The target was a BON domain-containing protein from Rhodobacterales.

Target sequence: MTKSRWHIARDGDTLTLSRLARARFDVSASTELPDGGRLAVAQQVRQDMWRALQTLRGFAPVVTVCRQGGVLHVTAGGQVDGPVAKAHVQAAIQGVLDDPTRRARWLRHANRGRAAA

Starting minibinder sequence: QKKKEKEEEEDDLNEFLDAMAEDRDAEEEFEGYSPEALREEEAFLYTLLRQAKKAGNPRAVRIIRRRLRSFRRYVRRRRAAAQ

Backbone model:
Amino acid sequence: MTKSRWHIARDGDTLTLSRLARARFDVSASTELPDGGRLAVAQQVRQDMWRALQTLRGFAPVVTVCRQGGVLHVTAGGQVDGPVAKAHVQAAIQGVLDDPTRRARWLRHANRGRAAA
Amino acid sequence: QKKKEKEEEEDDLNEFLDAMAEDRDAEEEFEGYSPEALREEEAFLYTLLRQAKKAGNPRAVRIIRRRLRSFRRYVRRRRAAAQ
Repeated sequence: MTKSRWHIARDGDTLTLSRLARARFDVSASTELPDGGRLAVAQQVRQDMWRALQTLRGFAPVVTVCRQGGVLHVTAGGQVDGPVAKAHVQAAIQGVLDDPTRRARWLRHANRGRAAA
Repeated sequence: QKKKEKEEEEDDLNEFLDAMAEDRDAEEEFEGYSPEALREEEAFLYTLLRQAKKAGNPRAVRIIRRRLRSFRRYVRRRRAAAQ
């Protein structure tokens, strides 16, 4: 019996959370966030992106989080297995990434146990 | 001293576990999740559990198991309510 799993990969300062082992962005959007736990941010962003795109069939999420000088550069999106209104999907992803309420929640969540030093 | 790859994995996991601190509002947290989204959330938690077991991290195992129990109770309640 094959179990479903997610993939967490690290390459330099970048953590990648992906549904498929080979992470690919057919659609994407990006933002910057204040520092926080990389995996916690990736999971929060993935959850909200997945909820926003739940009608998109054949979507395999990918979130990358790269720490650069105390700032997180976040790219969210993923692979789509068929024709897609790319601009529409990317705007939906960007809308999730830019939402001030979601951003505040992600940061509170991702910093809950982190030292301020 | 430079971070080792193992240390980075443990740091990311520990930060995630601290962020996932005891969740008492599972129904609020998972409100609006589709059945597919619930299955994928469970798969994510099992992925973390497997990694915590391989790393020999009993704190991580305990915390993730608690989250899985809470999550599974929520799914059962939701399934029963849908009938």

All structures and binding effects were computed rather than measured, and may be mistaken.

The first mutant combined Phe16Tyr and Thr47Ser. In the binder's first helix, Phe16 lay against target Leu39, Ala40 and Gln43; in its second, Thr47 touched target Trp6 and hydrogen-bonded to its backbone. With these substitutions, predicted binding came out far weaker than for the starting design, which remained the reference. Tyr16 retained only Gln43, while Ser47 kept the hydrogen bond but lost the packing. Reduced nonpolar contact at either site could have been responsible.

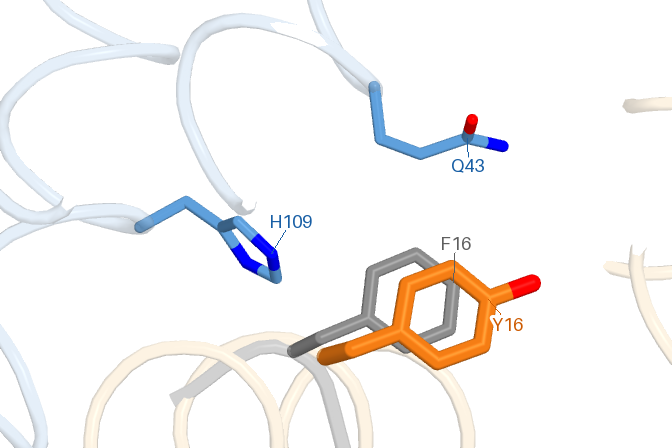
Phe16Tyr beside target Gln43 and His109, with the old binder laid onto the new pose (old side chain gray, new orange, target residues blue). Dashes in these pictures mark polar contacts in a single prediction; the text counts only contacts that most of the models share.

Phe16Trp altered the same site, together with Glu40Trp in the second helix, where the glutamate hydrogen-bonded to target Trp6, touched Trp50 and formed a salt bridge with Arg19. The pair was a probable improvement and became the reference. Trp16 preserved contact with target Leu39 and Ala40 and hydrogen-bonded to Gln43, while Trp40 spread across Ser4, Arg5, Trp6, Arg19 and Trp50. Binder Phe44 and Leu48 also reached target Leu39, suggesting that broader packing outweighed the lost salt bridge.

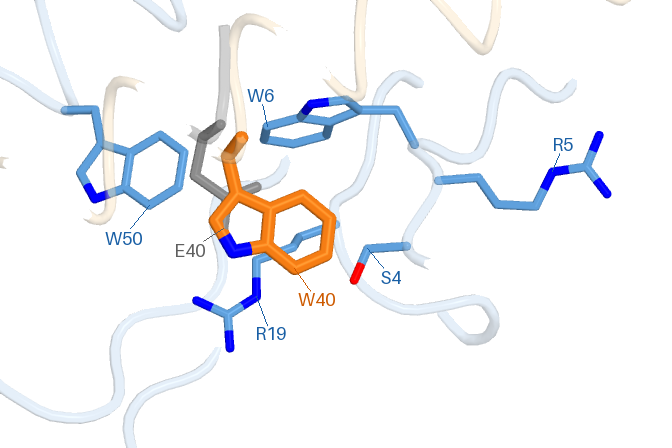
Glu40Trp among target Ser4, Arg5, Trp6, Arg19 and Trp50.

Glu9Arg and Asp18Glu changed the first helix, where Glu9 rested against target Arg10 and Asp18 grazed Arg112 and Gly113. Given these substitutions, binding was expected to be essentially unaltered, and neither was kept. The new residues made the same contacts, which may explain why even a charge reversal was tolerated.

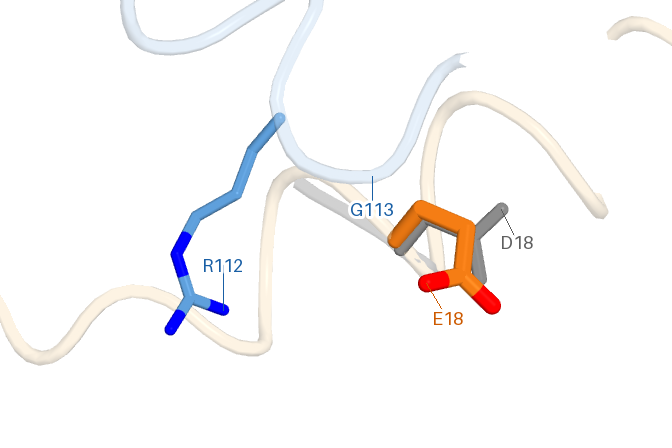
Asp18Glu near target Arg112 and Gly113.

The next mutant paired Ser34Asn, in the binder's loop, with Ala37Gly, in its second helix. Ser34 hydrogen-bonded to target Gln54, which Ala37 only brushed. When introduced, the pair improved predicted binding and was carried forward. Asn34 lay against Gln54 and bonded to its backbone, Gly37 skimmed target Trp50, and binder Tyr33 gained contact with Trp50 and a hydrogen bond to target Arg51. The loop seemingly fitted more closely, although neither substitution could be credited alone.

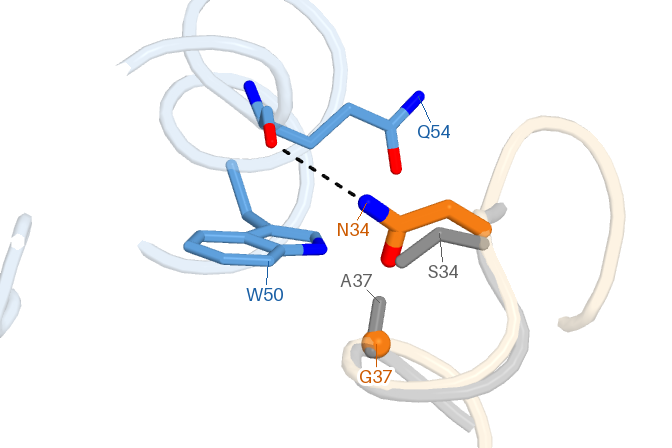
Ser34Asn and Ala37Gly beside target Trp50 and Gln54.

Asp12Gln and Trp16Gln both fell in the first helix. Asp12 formed salt bridges with target Arg10 and Arg38 and touched Leu15, while Trp16 covered Leu39, Ala40 and Gln43. With both glutamines, modelled binding came out weaker, and the reference stood. Gln12 scarcely reached the arginines, Gln16 lost target Gln43, and binder Phe44 and Leu48 parted from target Leu39. Lost charge pairing and a loosened hydrophobic cluster were both plausible causes.

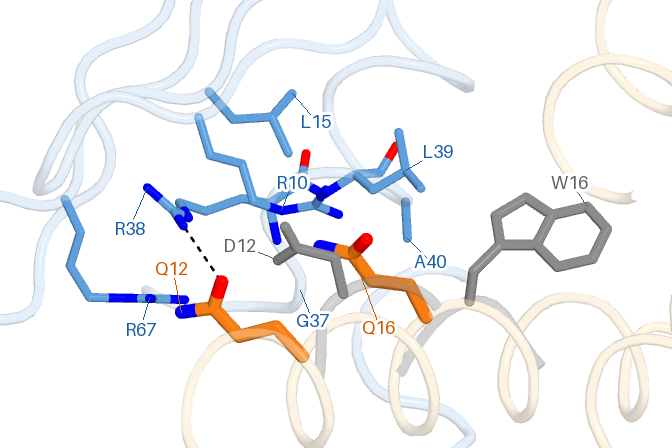
Trp16Gln and Asp12Gln with target Arg10, Leu15, Arg38, Leu39 and Ala40.

Glu22Trp replaced a first-helix residue that contacted target Arg112, and Arg24His a loop residue with no persistent partner. The predicted effect was probably neutral, and the reference was retained. Trp22 bonded to the backbone of Arg112 and extended to target Gly113, whereas His24 stayed unengaged. The extra contact apparently added little.

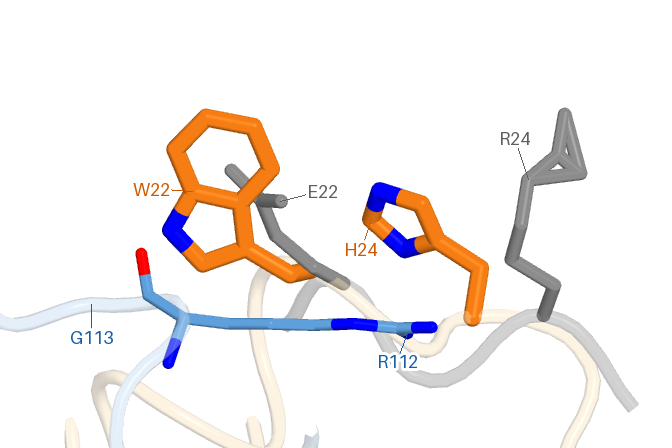
Glu22Trp and Arg24His, shown with target Arg112 and Gly113.

Glu29Ser and Glu41Asp shortened two acidic side chains. In the loop, Glu29 hydrogen-bonded to target Gln44 and, through its backbone, to Arg51; in the second helix, Glu41 paired with target Arg46 and bonded to Gln47. Given this pair, the model anticipated much the same binding, and neither was adopted. Ser29 kept the backbone bond, and Asp41 both polar interactions. Gains elsewhere, including a salt bridge from binder Asp23 to target Arg112, may have offset lost bonds to target Gln43 and Gln44.

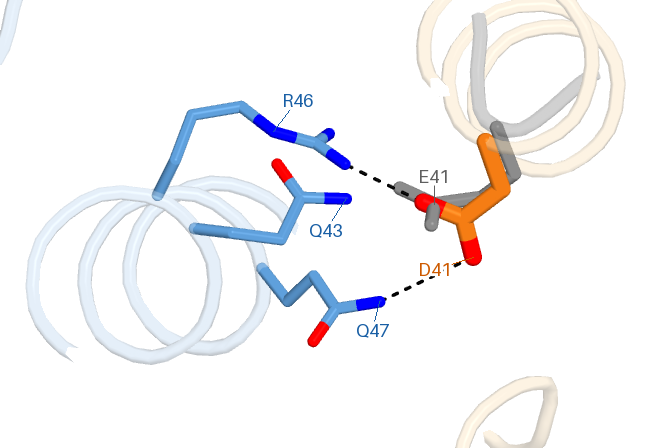
Glu41Asp with target Gln43, Arg46 and Gln47.

Glu41Lys reversed the charge facing target Arg46 and came with Gly32Asp, at a loop residue whose backbone bonded to target Gln54. In this binder, the substitutions greatly impaired predicted binding and were discarded. Lys41 still bonded to target Gln47 but lost the salt bridge. Asp32 exchanged its backbone bond for a salt bridge with target Arg51, which lost its bond to binder Glu31. Either a positive charge near Arg46 or the removal of a flexible glycine could have been costly.

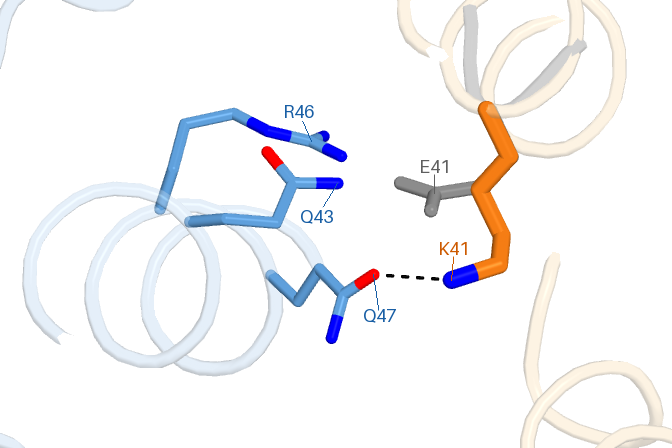
Glu41Lys with target Gln43, Arg46 and Gln47.

Asp18Ile and Leu48Met changed one residue in each helix, touching target Gly113 and Leu39, respectively. With them, computed binding came out about equal to that of the reference, which was kept. Ile18 added contact with target Arg112, and Met48 remained on Leu39, as might be expected of a similarly sized nonpolar side chain. Losses at binder Trp16 and Tyr33 perhaps cancelled any gain.

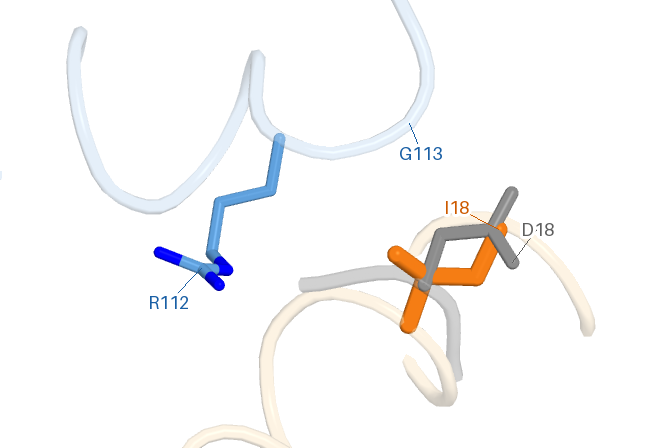
Asp18Ile beside target Arg112 and Gly113.

Asp12Arg replaced the partner of target Arg10 and Arg38, while Glu28Pro changed a loop residue in marginal contact with target Arg51. The outcome was a probable severe impairment, leaving the reference in place. The binder shifted, and Arg12 paired instead with target Asp35, close to the like charges of Arg67 and Arg114. Pro28 remained peripheral. Repulsion in this arginine-rich region was a likely cause, though proline may also have constrained the loop.

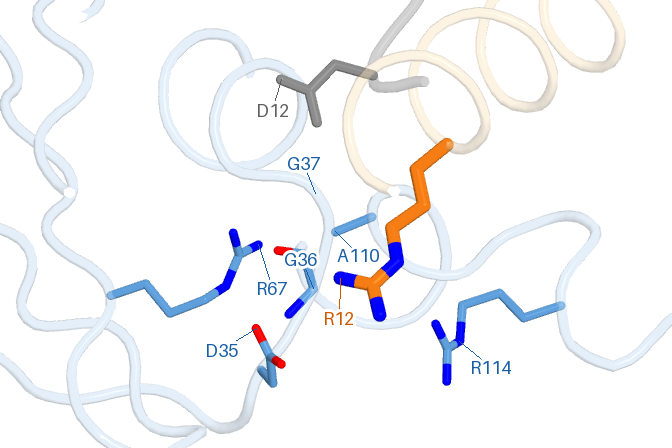
Asp12Arg among target Asp35, Gly36, Gly37, Arg67 and Arg114, with the old binder laid onto the new pose.

Asp12Pro replaced the same bridging aspartate, alongside Glu36Arg at a second-helix position resting on target Trp50. Given these changes, binding was expected to diminish, and they were not retained. Pro12 touched target Arg10, Leu15 and Leu39 without salt bridges; Arg36 stayed on Trp50 and bonded to the backbone of target Gln54. These contacts presumably could not replace the charge pairing, and proline may have strained the helix.

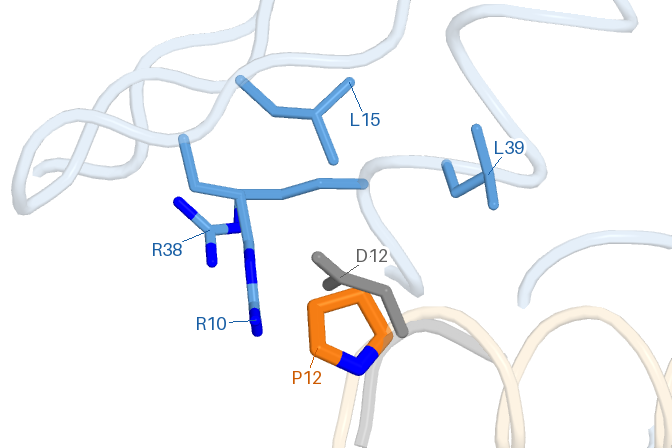
Asp12Pro with target Arg10, Leu15, Arg38 and Leu39.

Asp18His was combined with Arg50Glu. Binder Asp18 lay against target Gly113, and Arg50, in the second helix, only skirted target Ser4 and Arg5. Once introduced, the pair had no appreciable effect on predicted binding, and the reference was unchanged. His18 kept the contact with Gly113 and Glu50 hardly reached Arg5, suggesting that neither position contributed much.

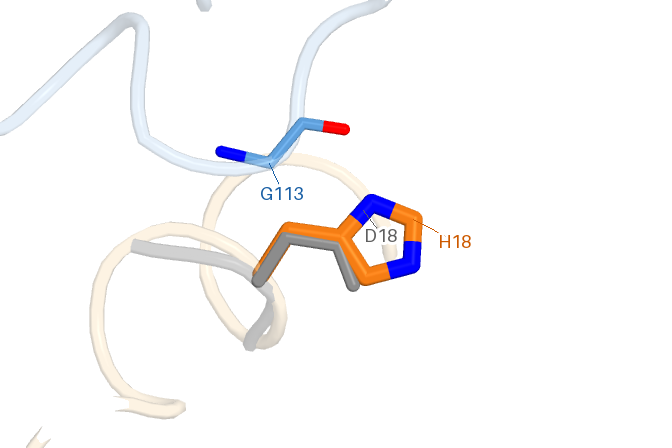
Asp18His beside target Gly113.

Glu36Asp and Gln51Leu both lay in the second helix, where Glu36 leaned on target Trp50 and Gln51 grazed Ile8. With this pair, predicted binding came out weaker than for the reference, which stood. The shorter Asp36 largely withdrew from Trp50, Leu51 still only grazed Ile8, and binder Phe44 and Leu48 lost target Leu39. Thinner packing along the helix was the likely explanation.

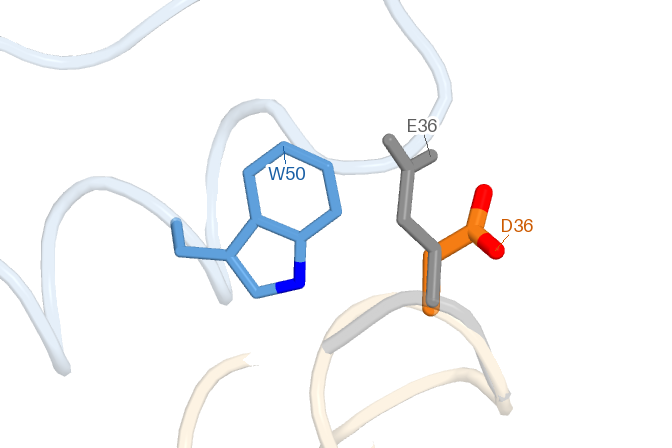
Glu36Asp near target Trp50.

Glu22Ala and Trp40Gln came next. Binder Glu22 touched target Arg112 and made a backbone hydrogen bond to it, while Trp40 contacted target Trp6, Arg19, Trp50 and Pro61. The mutant was a probable improvement and became the reference. Ala22 still touched Arg112, and Gln40 kept all those partners except Pro61. Binder Asn34 gained a hydrogen bond to target Trp50, and binder Glu36 a salt bridge with target Arg19. The slimmer glutamine may have made room for these interactions, although its effect was not separated from that of Ala22.

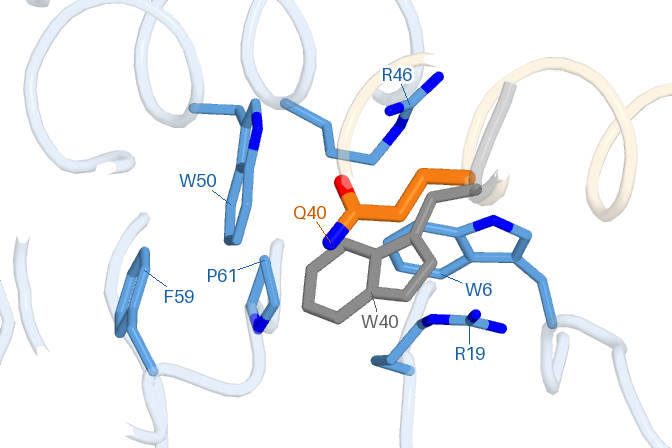
Trp40Gln among target Trp6, Arg19, Trp50 and Pro61.

Gln40Trp restored the tryptophan at that site and was accompanied by Tyr33Trp, at a loop residue that lay against target Gln47, Trp50 and Arg51 and hydrogen-bonded to the arginine. Given both, the model anticipated diminished binding, and neither was kept. Trp33 retained the packing but bonded instead to the backbone of Gln47. Trp40 regained target Pro61, while the recently acquired bonds of binder Asn34 and Glu36 disappeared, consistent with bulk at position 40 hindering its neighbours.

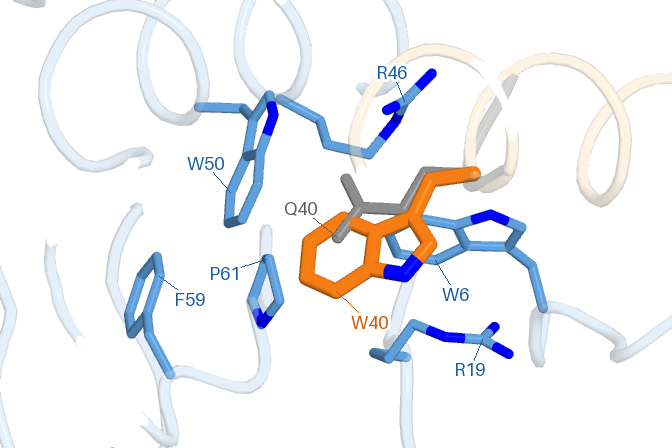
Gln40Trp among target Trp6, Arg19, Trp50 and Pro61.

Asp12Glu lengthened the side chain bridging target Arg10 and Arg38, and Gln40Glu added charge to the one lying against target Trp6, Arg19 and Trp50. When introduced together, they greatly impaired modelled binding and were discarded. Glu12 kept both salt bridges but left target Leu15. Glu40 paired with Arg19 and kept its backbone bond to Trp6, but no longer packed against that residue; binder Tyr33 also lost its bond to target Arg51. These losses may have outweighed the added salt bridges, though the contacts did not fully explain so large a decline.

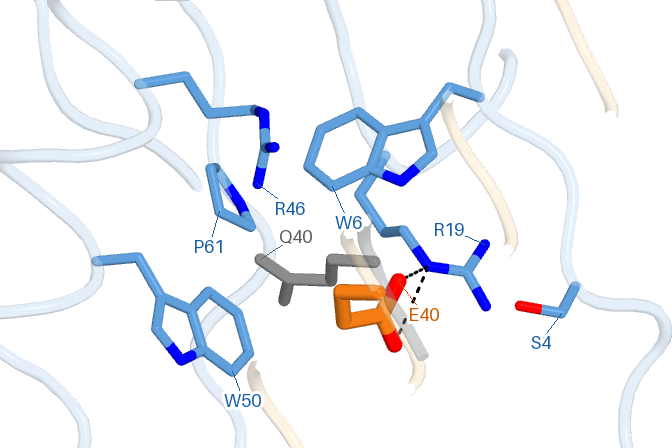
Gln40Glu among target Trp6, Arg19, Arg46 and Trp50.

The best design was therefore the Glu22Ala and Trp40Gln mutant. Relative to the start, it carried Phe16Trp, Glu22Ala, Ser34Asn, Ala37Gly and Glu40Gln, and it was predicted to bind far better, with a confidently modelled interface.

Final sequence: QKKKEKEEEEDDLNEWLDAMAADRDAEEEFEGYNPEGLRQEEAFLYTLLRQAKKAGNPRAVRIIRRRLRSFRRYVRRRRAAAQ

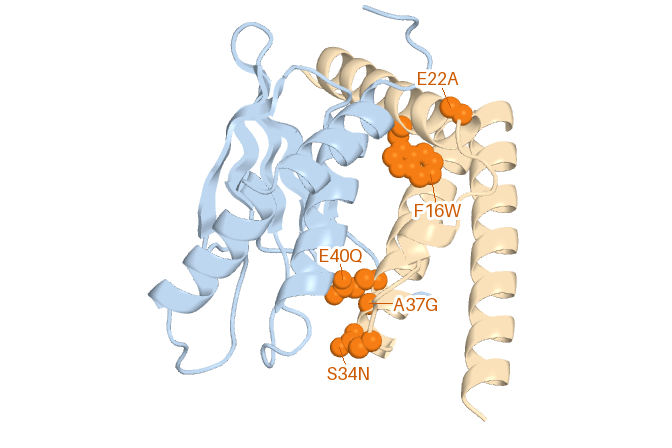
The final complex, with the target pale blue, the binder pale orange and side chains differing from the start as orange spheres.

Because substitutions always came in pairs, preferences at single positions remained inferences. The predictions favored acidic binder residues at two arginine sites: aspartate at position 12, facing target Arg10 and Arg38, and glutamate or aspartate at 41, facing Arg46. They also favored a hydrophobic cluster around target Leu39, formed by binder Trp16, Phe44 and leucine or methionine at 48. Against target Trp6, Arg19 and Trp50, neutral glutamine fared best at position 40, supported by binder Glu36. Binder Tyr33 and Asn34, with glycines at 32 and 37, suited the target surface from Gln47 to Gln54, whereas binder positions 9, 18, 24 and 50 tolerated the changes tried. The predictions disfavored mutants that replaced Asp12, even with glutamate, or placed tyrosine or glutamine at 16, aspartate at 36, glutamate at 40 or lysine at 41.